Biochemist: The target is large ribosomal subunit protein eL27y from Arabidopsis thaliana.

Target sequence: MVKFLKQNKAVILLQGRYAGKKAVIIKSFDDGTSDRRYGHCLVAGLKKYPSKVIRKDSAKKTAKKSRVKCFIKLVNYQHLMPTRYTLDVDLKEVATLDALKSKDKKVTALKEAKAKLEERFKTGKNRWFFTKLRF

Starting antibody Fv: VH: EVQLVQSGAEVKKPGSSVKVSCKASGGSFRRSIFSWVRQAPGQGLEWMGVIYTFVGSTNYAQKFQGRVTITADESTSTAYMELSSLRSEDTAVYYCARADASKPYVYSWGQGTLVTVSS VL: NFMLTQPHSVSESPGKTVTISCTRSSGSIGRGFVQWYQQRPGSAPTTVIYENSKRPSGVPDRFSGSIDSSSNSASLTISGLKTEDEADYYCQSYGIPGKETVFGGGTKLTVL

Predicted starting complex, target first:
């Protein structure tokens, strides 16, 4: 059992198009699945990060700055670096294996994940997760 | 073609430090993963640590924790490994090895740098 | 942490098949990808297998890799053995992703 790769753990991707991007573990498959016979995770992450919002911003400007773009994918354990952070946004019903089976389901899942992540950002919580790594 | 060129051989006294450079050409330095691996005479490969340039994170083997520092300088496309408090058993060839976020394996190795620690 | 154990040496005749084992001391072999490196005398290593069984471009298909959960080990198999295959071979795997890497002790392959 791999405790550092459990649901709600924030991780950084180490390989692929989204290398260096932050994501959260939705579900872990320690023993694999029929399709993937190795440990892997379903993750949701940020493709594009939101901008800093200040109190003087209008409601319209705040909404625009709060927009994100996200991704949902299956990622091998070895391509995830665990962090000390967690993100307790409920994405389990939105980001599912079934959602990845078709383009239409995936688009719907991404829209819903985007909305939930934007709402969390607007609360001011989890600032580390919503901030780009600077290197 | 991707190449890694390391700094030249060094002779060091016990207790001193050494800093080996590894200049990268080709590929995207910003997406690079540099590992440092050493090999004592007649011995096997020993992992020392890694830097993920796109994360800015380093991780070291426990054996070297506190003595090793791995850095990367994007402006010169150079990775560095510094080993302090040198002992005679640190005599080895030191290699840098490169992978990146787009290639899931080490595709390039430096030529190696011999560091000899003797009084 | 864990160790990867390899036989010290193996030998076989040209044209034959050799298998080099790599046994993991703790944790499942399947939890960390296994790489294999070839090192000829006086040279830096090169990758011959990555992610358990995949070959980099340019590595002949007579090199193959596998893992076996029942023996908790990985194997490098070289078929149609050639004299140029004479080298040291190292397996490598991971503990905590992104943080822990371990090499096996190495195996000297002699082609007689």
């Amino acid at each position: 059992m791999v405790k550092f790769l459990k649901q709600n753990k924030a991780v950084i991707l180490l390989q692929g198009r989204y290398a260096g991007k932050k994501a959260v573990i939705i579900k872990s498959f320690d023993d694999g699945t029929s399709d993937r016979r190795y440990g892997h995770c379903l993750v949701a992450g940020l493709k594009k990060y939101p901008s800093k919002v200040i109190r003087k911003d209008s409601a319209k400007k705040t909404a625009k700055k709060s927009r994100v773009k996200c991704f949902i994918k299956l990622v091998n354990y070895q391509h995830l670096m665990p962090t000390r952070y967690t993100l307790d946004v409920d994405l389990k019903e939105v980001a599912t294996l079934d959602a990845l089976k078709s383009k239409d389901k995936k688009v719907t899942a991404l829209k819903e994940a985007k909305a939930k992540l934007e709402e969390r950002f607007k609360t001011g919580k989890n600032r580390w997760f919503f901030t780009k790594l600077r290197f | 073609e991707v190449q890694l060129v390391q700094s030249g051989a060094e002779v060091k006294k016990p207790g001193s430090s050494v800093k080996v450079s590894c200049k990268a050409s080709g590929g995207s330095f910003r997406r690079s993963i540099f590992s440092w691996v050493r090999q004592a005479p007649g011995q096997g490969l020993e992992w020392m640590g890694v830097i993920y340039t796109f994360v800015g994170s380093t991780n070291y083997a426990q054996k070297f924790q506190g003595r090793v520092t791995i850095t990367a300088d994007e402006s010169t496309s150079t990775a560095y490994m510094e080993l302090s408090s040198l002992r005679s058993e640190d005599t080895a060839v030191y290699y840098c090895a490169r992978a990146d976020a787009s290639k899931p394996y080490v595709y390039s190795w430096g030529q190696g740098t011999l560091v000899t620690v003797s009084s | 942490n864990f160790m990867l154990t390899q036989p010290h040496s193996v030998s076989e005749s040209p044209g034959k098949t050799v298998t080099i084992s790599c046994t993991r001391s703790s944790g499942s072999i399947g939890r960390g990808f296994v790489q294999w490196y070839q090192q000829r005398p006086g040279s830096a290593p090169t990758t011959v297998i990555y992610e358990n069984s995949k070959r980099p471009s340019g590595v002949p298909d007579r090199f193959s890799g596998s893992i076996d959960s029942s023996s908790n080990s990985a194997s490098l198999t070289i078929s149609g053995l050639k004299t140029e295959d004479e080298a040291d071979y190292y397996c490598q795997s991971y503990g905590i992703p992104g943080k822990e890497t371990v090499f096996g002790g190495g195996t000297k392959l002699t082609v007689l």

Structural biologist: The structures and binding outcomes are all predictions; nothing is measured.

Biochemist: Numbering sequentially along the heavy chain (HC) and light chain (LC), take LC F33P+G98V+T101W. Phe33 lies against target Asn76 and Gln78, Gly98 grazes target Leu14 and Met81, and Thr101 has no stable contact. Does affinity go up or down?

Structural biologist: Neither, in the prediction. The binder shifts, and LC Pro33 meets target Tyr38 and Gln78, perhaps trading one contact for an equivalent. The starting design remains the parent sequence.

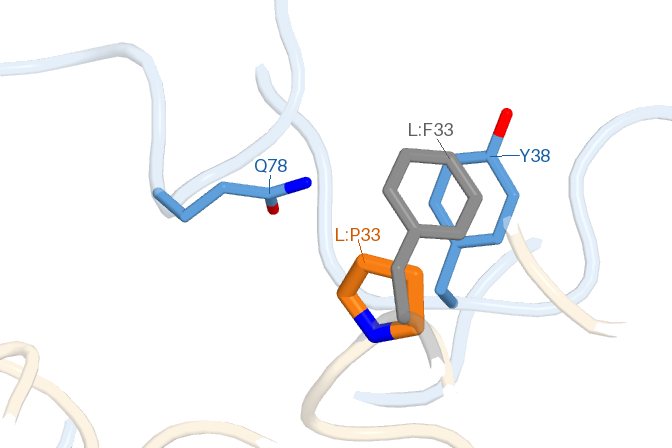
LC F33P near target Tyr38 and Gln78, with the old binder overlaid on the new pose (old side chain gray, new orange, target blue). Only one of the repeated predictions is pictured each time, with dashes for its possible hydrogen bonds; a bond that most other predictions lack is treated as absent in the text.

Biochemist: Does LC F33Y, adding a hydroxyl to that ring beside target Asn76 and Gln78, make the binder stickier?

Structural biologist: No, it is predicted to be about equally sticky, so the parent stays. The tyrosine keeps both contacts, hydrogen-bonds to Asn76 and forms a backbone hydrogen bond with Gln78. These bonds may only repay the cost of displacing water.

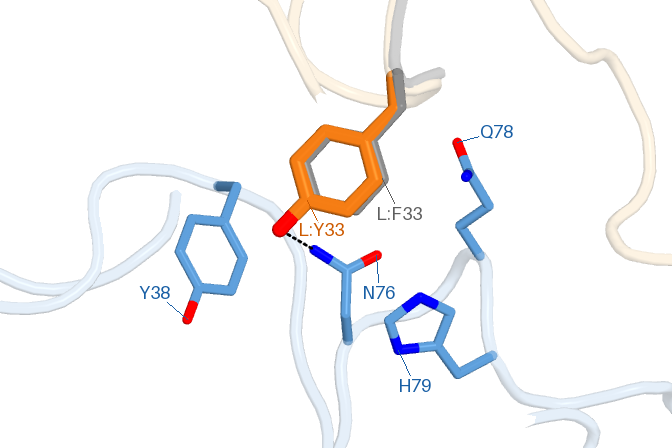
LC F33Y with target Tyr38, Asn76, Gln78 and His79.

Biochemist: HC Phe54 rests on target Leu14, Ala19 and Gly20. Any binding penalty from F54Y?

Structural biologist: None predicted, and no bonus either, so Phe54 stays. Tyrosine keeps those contacts, reaches target Phe135 and hydrogen-bonds to the Leu14 backbone. The shared ring probably does most of the work.

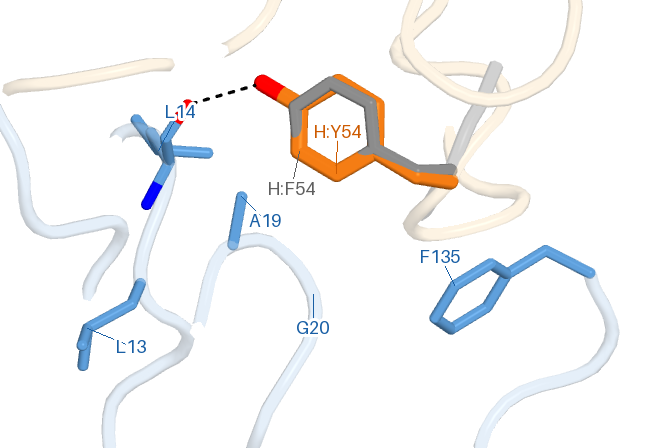
HC F54Y with target Leu13, Leu14, Ala19, Gly20 and Phe135.

Biochemist: Is HC S102T + LC G30P+N52D favourable? Of the original residues, only LC Gly30 reaches the target, brushing Tyr38.

Structural biologist: No, it is predicted to be strongly unfavourable, and is dropped. The mutant has no reliable modelled placement on the target, so contacts cannot explain the loss or single out a mutation.

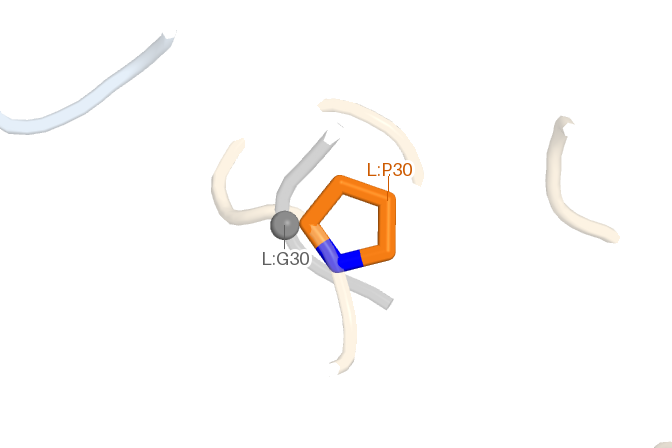
LC G30P, with no target residue near enough to draw.

Biochemist: HC Ile33 only skims target Leu14. Does I33W push affinity up or down?

Structural biologist: Far down, by prediction, so Ile33 stays. Tryptophan sits more fully against Leu14, but HC Arg31 loses its hydrogen bond to the target Gly16 backbone, while HC Phe54 and Val55 lose target Ala19 and Ile12, respectively. The bulky indole may dislodge its neighbours.

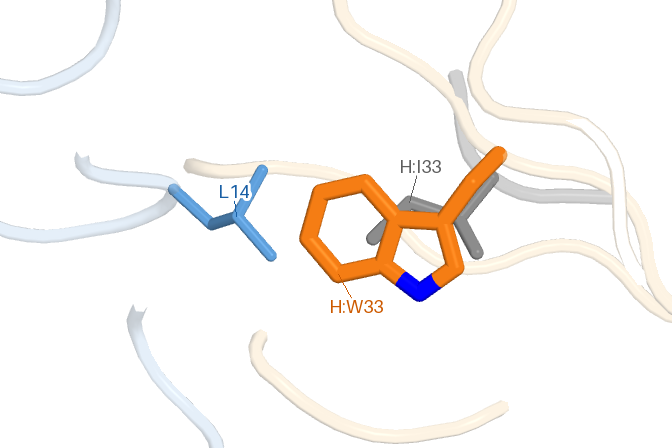
HC I33W beside target Leu14, with the old binder overlaid on the new pose.

Biochemist: Does HC F54I, replacing the ring over target Leu14, Ala19 and Gly20, make the binder stickier?

Structural biologist: No, far less sticky in the prediction, and the parent stands. Isoleucine retains only Ala19, and the hydrogen bond from HC Arg31 to target Gly16 disappears. Since tyrosine is tolerated, this patch seems to need a broad, flat ring, which can lie close against glycine.

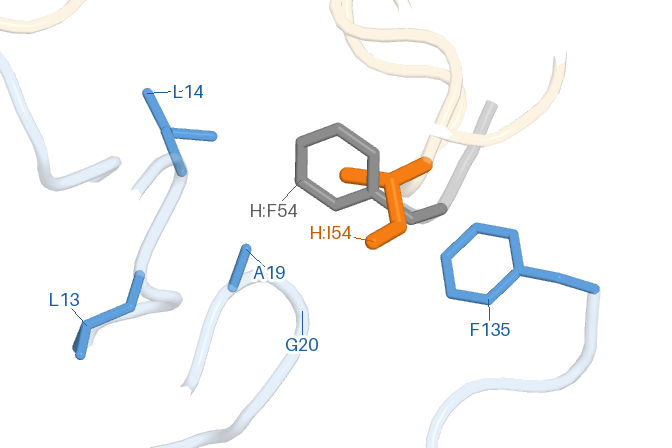
HC F54I with target Leu13, Leu14, Ala19, Gly20 and Phe135.

Biochemist: Any penalty from LC G30P+F33P+N52D+K99R? Gly30 brushes target Tyr38, Phe33 contacts target Asn76 and Gln78, Asn52 has no regular partner, and Lys99 grazes target Met81 and Pro82.

Structural biologist: None; it's a predicted bonus, and this becomes the parent sequence. LC Asp52 forms a salt bridge with target Arg37, LC Pro30 meets target Asp30, and LC Pro33 lies against target Tyr38 and Gln78. LC Arg99 has no lasting contact. The prolines may stiffen their loop in a shape that suits the charge pairing. Three of these mutations appear in earlier mutants that bring no gain, so the credit belongs to the combination.

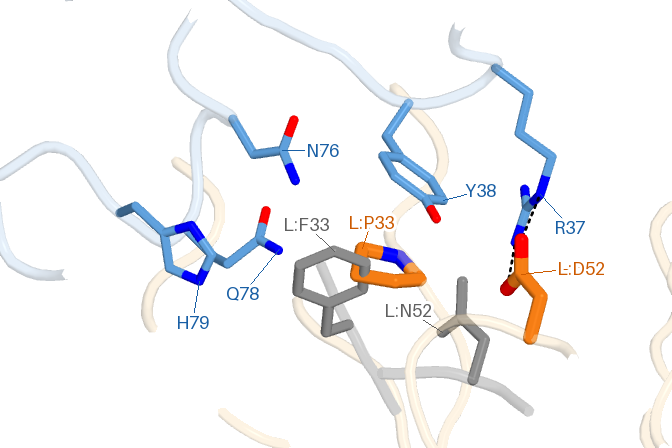
LC F33P+N52D with target Arg37, Tyr38, Asn76, Gln78 and His79.

Biochemist: HC Pro104 lightly touches target Gln15. Is P104Q a favourable change?

Structural biologist: No, unfavourable as modelled, so it is left out. Glutamine presses against Gln15 and hydrogen-bonds to target His79, but HC Phe54 loses target Gly20. The new polar contact may not compensate for disturbed ring packing.

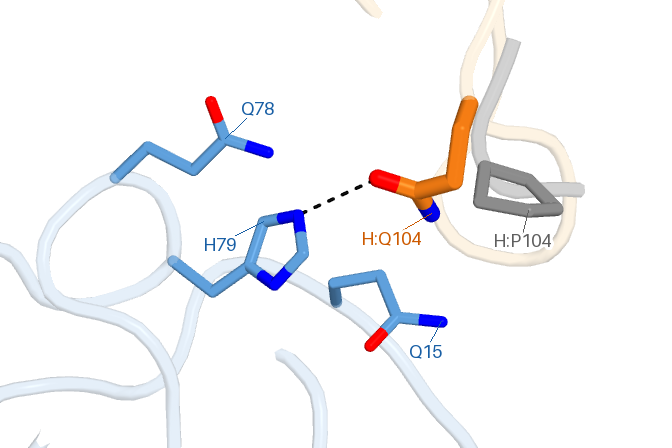
HC P104Q with target Gln15, Gln78 and His79.

Biochemist: Which way does HC G56F+S102Y + LC E51Y push affinity? The existing contacts are faint: Gly56 with target Phe135, Ser102 with target Gln15, and Glu51 with target Tyr38 and His79.

Structural biologist: Predicted affinity falls steeply, and the parent stays. No dependable binding arrangement emerges. Three added aromatic rings might crowd the interface, but there are no contacts to confirm that.

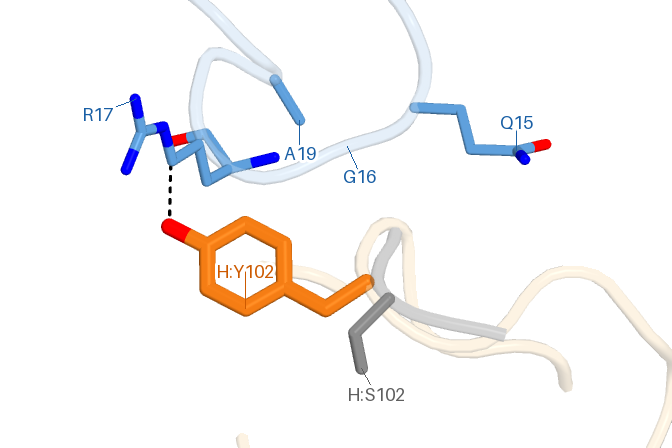
HC S102Y with target Gln15, Gly16, Arg17 and Ala19.

Biochemist: HC Ser57 sits against target Met81. Does S57I make the binder stickier?

Structural biologist: Yes, it is predicted to be stickier, and becomes the parent sequence. Isoleucine spans target Ile12 and Met81. HC Val55 gives up both and gains target Gly20, and HC Tyr52 also releases Met81. A branched hydrocarbon probably suits these nonpolar strand residues better than a small hydroxyl does.

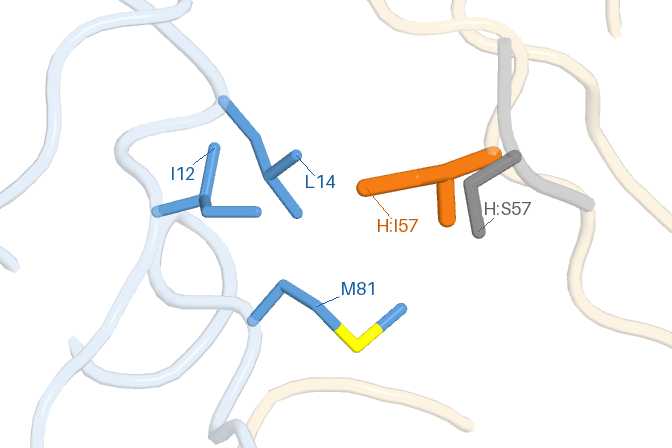
HC S57I with target Ile12, Leu14 and Met81.

Biochemist: Any penalty from HC T53I+V55L+G56V + LC G32M? Thr53 and Gly56 skim target Phe135, Val55 contacts target Gly20 and Leu133, and Gly32 has a backbone hydrogen bond with target Arg37.

Structural biologist: Yes, a large predicted penalty, so none is kept. The binder shifts, and LC Met32 meets target Tyr77 instead of bonding to Arg37. HC Leu55 adds target Ile12, but HC Phe54 loses target Leu14 and LC Tyr94 loses target Gln78. Replacing two glycines may strain the loops, though no single cause is isolated.

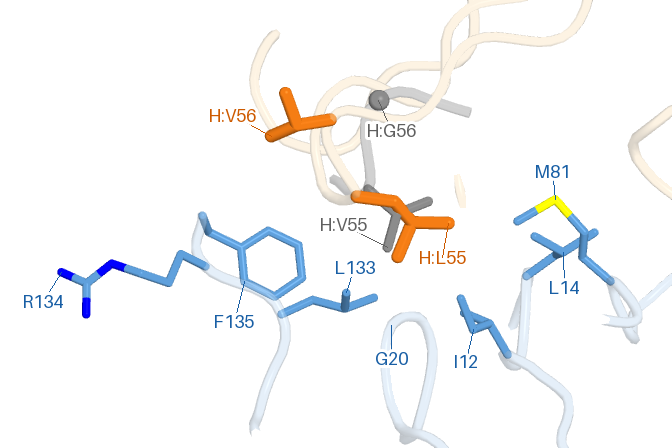
HC V55L+G56V with target Ile12, Leu14, Gly20, Met81, Leu133, Arg134 and Phe135.

Biochemist: Is HC R30S+T53L+P104S + LC R31L favourable? All four make glancing contacts: Arg30 and Thr53 with target Phe135, Pro104 with target Gln15, and Arg31 with target Arg37, Tyr38 and Gly39.

Structural biologist: No, computed binding is weaker, and the parent stands. LC Leu31 gains a backbone hydrogen bond with target Arg37, while HC Ser30 has no stable contact. Removing two arginines could matter, but the contacts don't explain the decline.

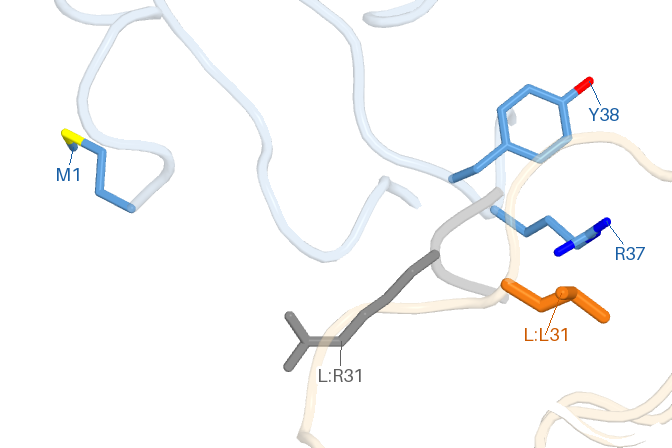
LC R31L with target Met1, Arg37 and Tyr38.

Biochemist: LC Thr101 has no consistent target partner. Does T101W alone move affinity up or down?

Structural biologist: Neither direction, the prediction suggests, so the parent is unchanged. Tryptophan also finds no partner, which probably explains why its bulk matters little.

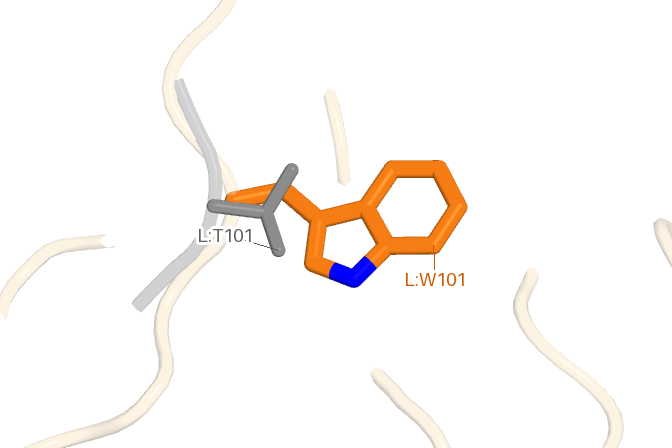
LC T101W, with no target residue within drawing range.

Biochemist: Does HC A99S+P104S + LC T101W make the binder stickier? Only Pro104 touches the target, lightly, at Gln15.

Structural biologist: No, about equally sticky as modelled, and the parent stays. HC Ser104 grazes target Gln15 and His79, and the other two remain unengaged, apparently adding little to the interface.

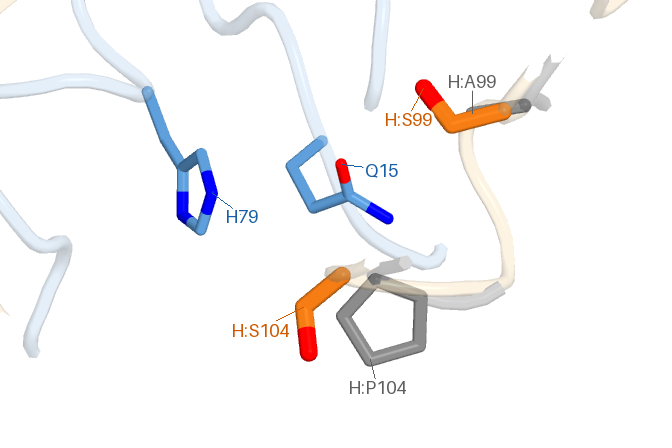
HC A99S+P104S with target Gln15 and His79.

Biochemist: Any penalty from HC V55M+K103N + LC I29D? Val55 rests on target Gly20 and Leu133, Lys103 brushes target Gln15, and Ile29 lacks a stable contact.

Structural biologist: None expected, and no bonus, so these aren't carried forward. HC Met55 meets target Leu14 and Phe135, and HC Asn103 makes a backbone hydrogen bond with Gln15. However, HC Phe54 loses Leu14, and HC Ala101 loses its bonds to target Gln15 and Gly16. Gains and losses plausibly cancel.

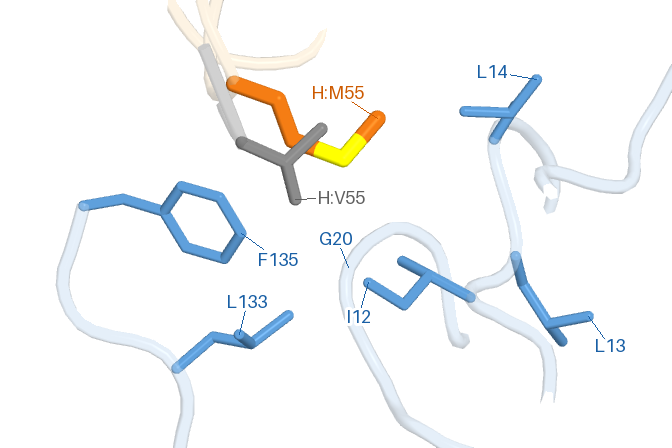
HC V55M with target Ile12, Leu13, Leu14, Gly20, Leu133 and Phe135.

Biochemist: Is HC S102T+P104S + LC T101W favourable? Ser102 and Pro104 skim target Gln15, while Thr101 has no regular partner.

Structural biologist: Yes, slightly favourable in the prediction, and it becomes the parent sequence. Both HC positions still only skim Gln15, and LC Trp101 stays unengaged. Elsewhere, LC Arg99 gains target Gln78 and LC Pro97 loses target Tyr77. A subtle loop adjustment is possible, but the contacts offer no clear explanation.

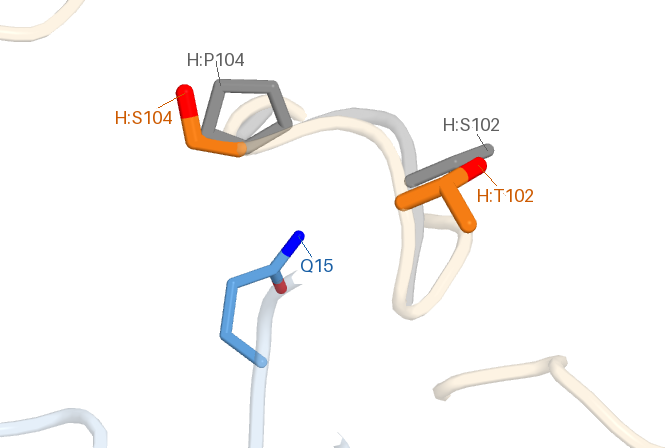
HC S102T+P104S beside target Gln15.

Biochemist: Which design ranks highest overall?

Structural biologist: That one, predicted to bind far better than the start. It carries HC S57I+S102T+P104S and LC G30P+F33P+N52D+K99R+T101W.

Its sequence: VH: EVQLVQSGAEVKKPGSSVKVSCKASGGSFRRSIFSWVRQAPGQGLEWMGVIYTFVGITNYAQKFQGRVTITADESTSTAYMELSSLRSEDTAVYYCARADATKSYVYSWGQGTLVTVSS VL: NFMLTQPHSVSESPGKTVTISCTRSSGSIPRGPVQWYQQRPGSAPTTVIYEDSKRPSGVPDRFSGSIDSSSNSASLTISGLKTEDEADYYCQSYGIPGREWVFGGGTKLTVL

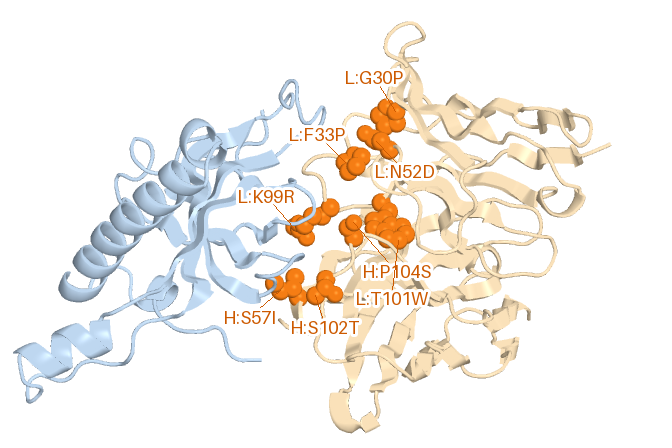
The whole final complex, with the target pale blue, the binder pale orange and side chains that differ from the start as orange spheres.

Biochemist: What does this target want from a binder?

Structural biologist: On the HC side, the predictions favour nonpolar packing: an aromatic ring at 54 over target Leu14, Ala19 and Gly20, and a hydrophobic side chain such as isoleucine at 57 across target Ile12 and Met81. Alongside, HC Tyr52 covers Leu14, HC Val55 meets target Phe135, and the HC Ala101 backbone bonds to target Gln15 and Gly16.

On the LC side, they favour prolines at 30 and 33 together with an acidic residue at 52. Target Arg37 takes a salt bridge from LC Asp52 and backbone hydrogen bonds from LC Pro30 and Gly32. LC Arg31 pairs with target Asp31, while LC Pro33, Tyr94 and Arg99 gather around target Gln78.

They disfavour losing the ring at HC 54, tryptophan at HC 33 and glutamine at HC 104. Combinations that enlarge HC Gly56 or LC Gly32 also fare badly, though neither position is varied alone. Extra hydrogen bonds, as with tyrosine at HC 54 or LC 33, are not enough by themselves to raise predicted affinity.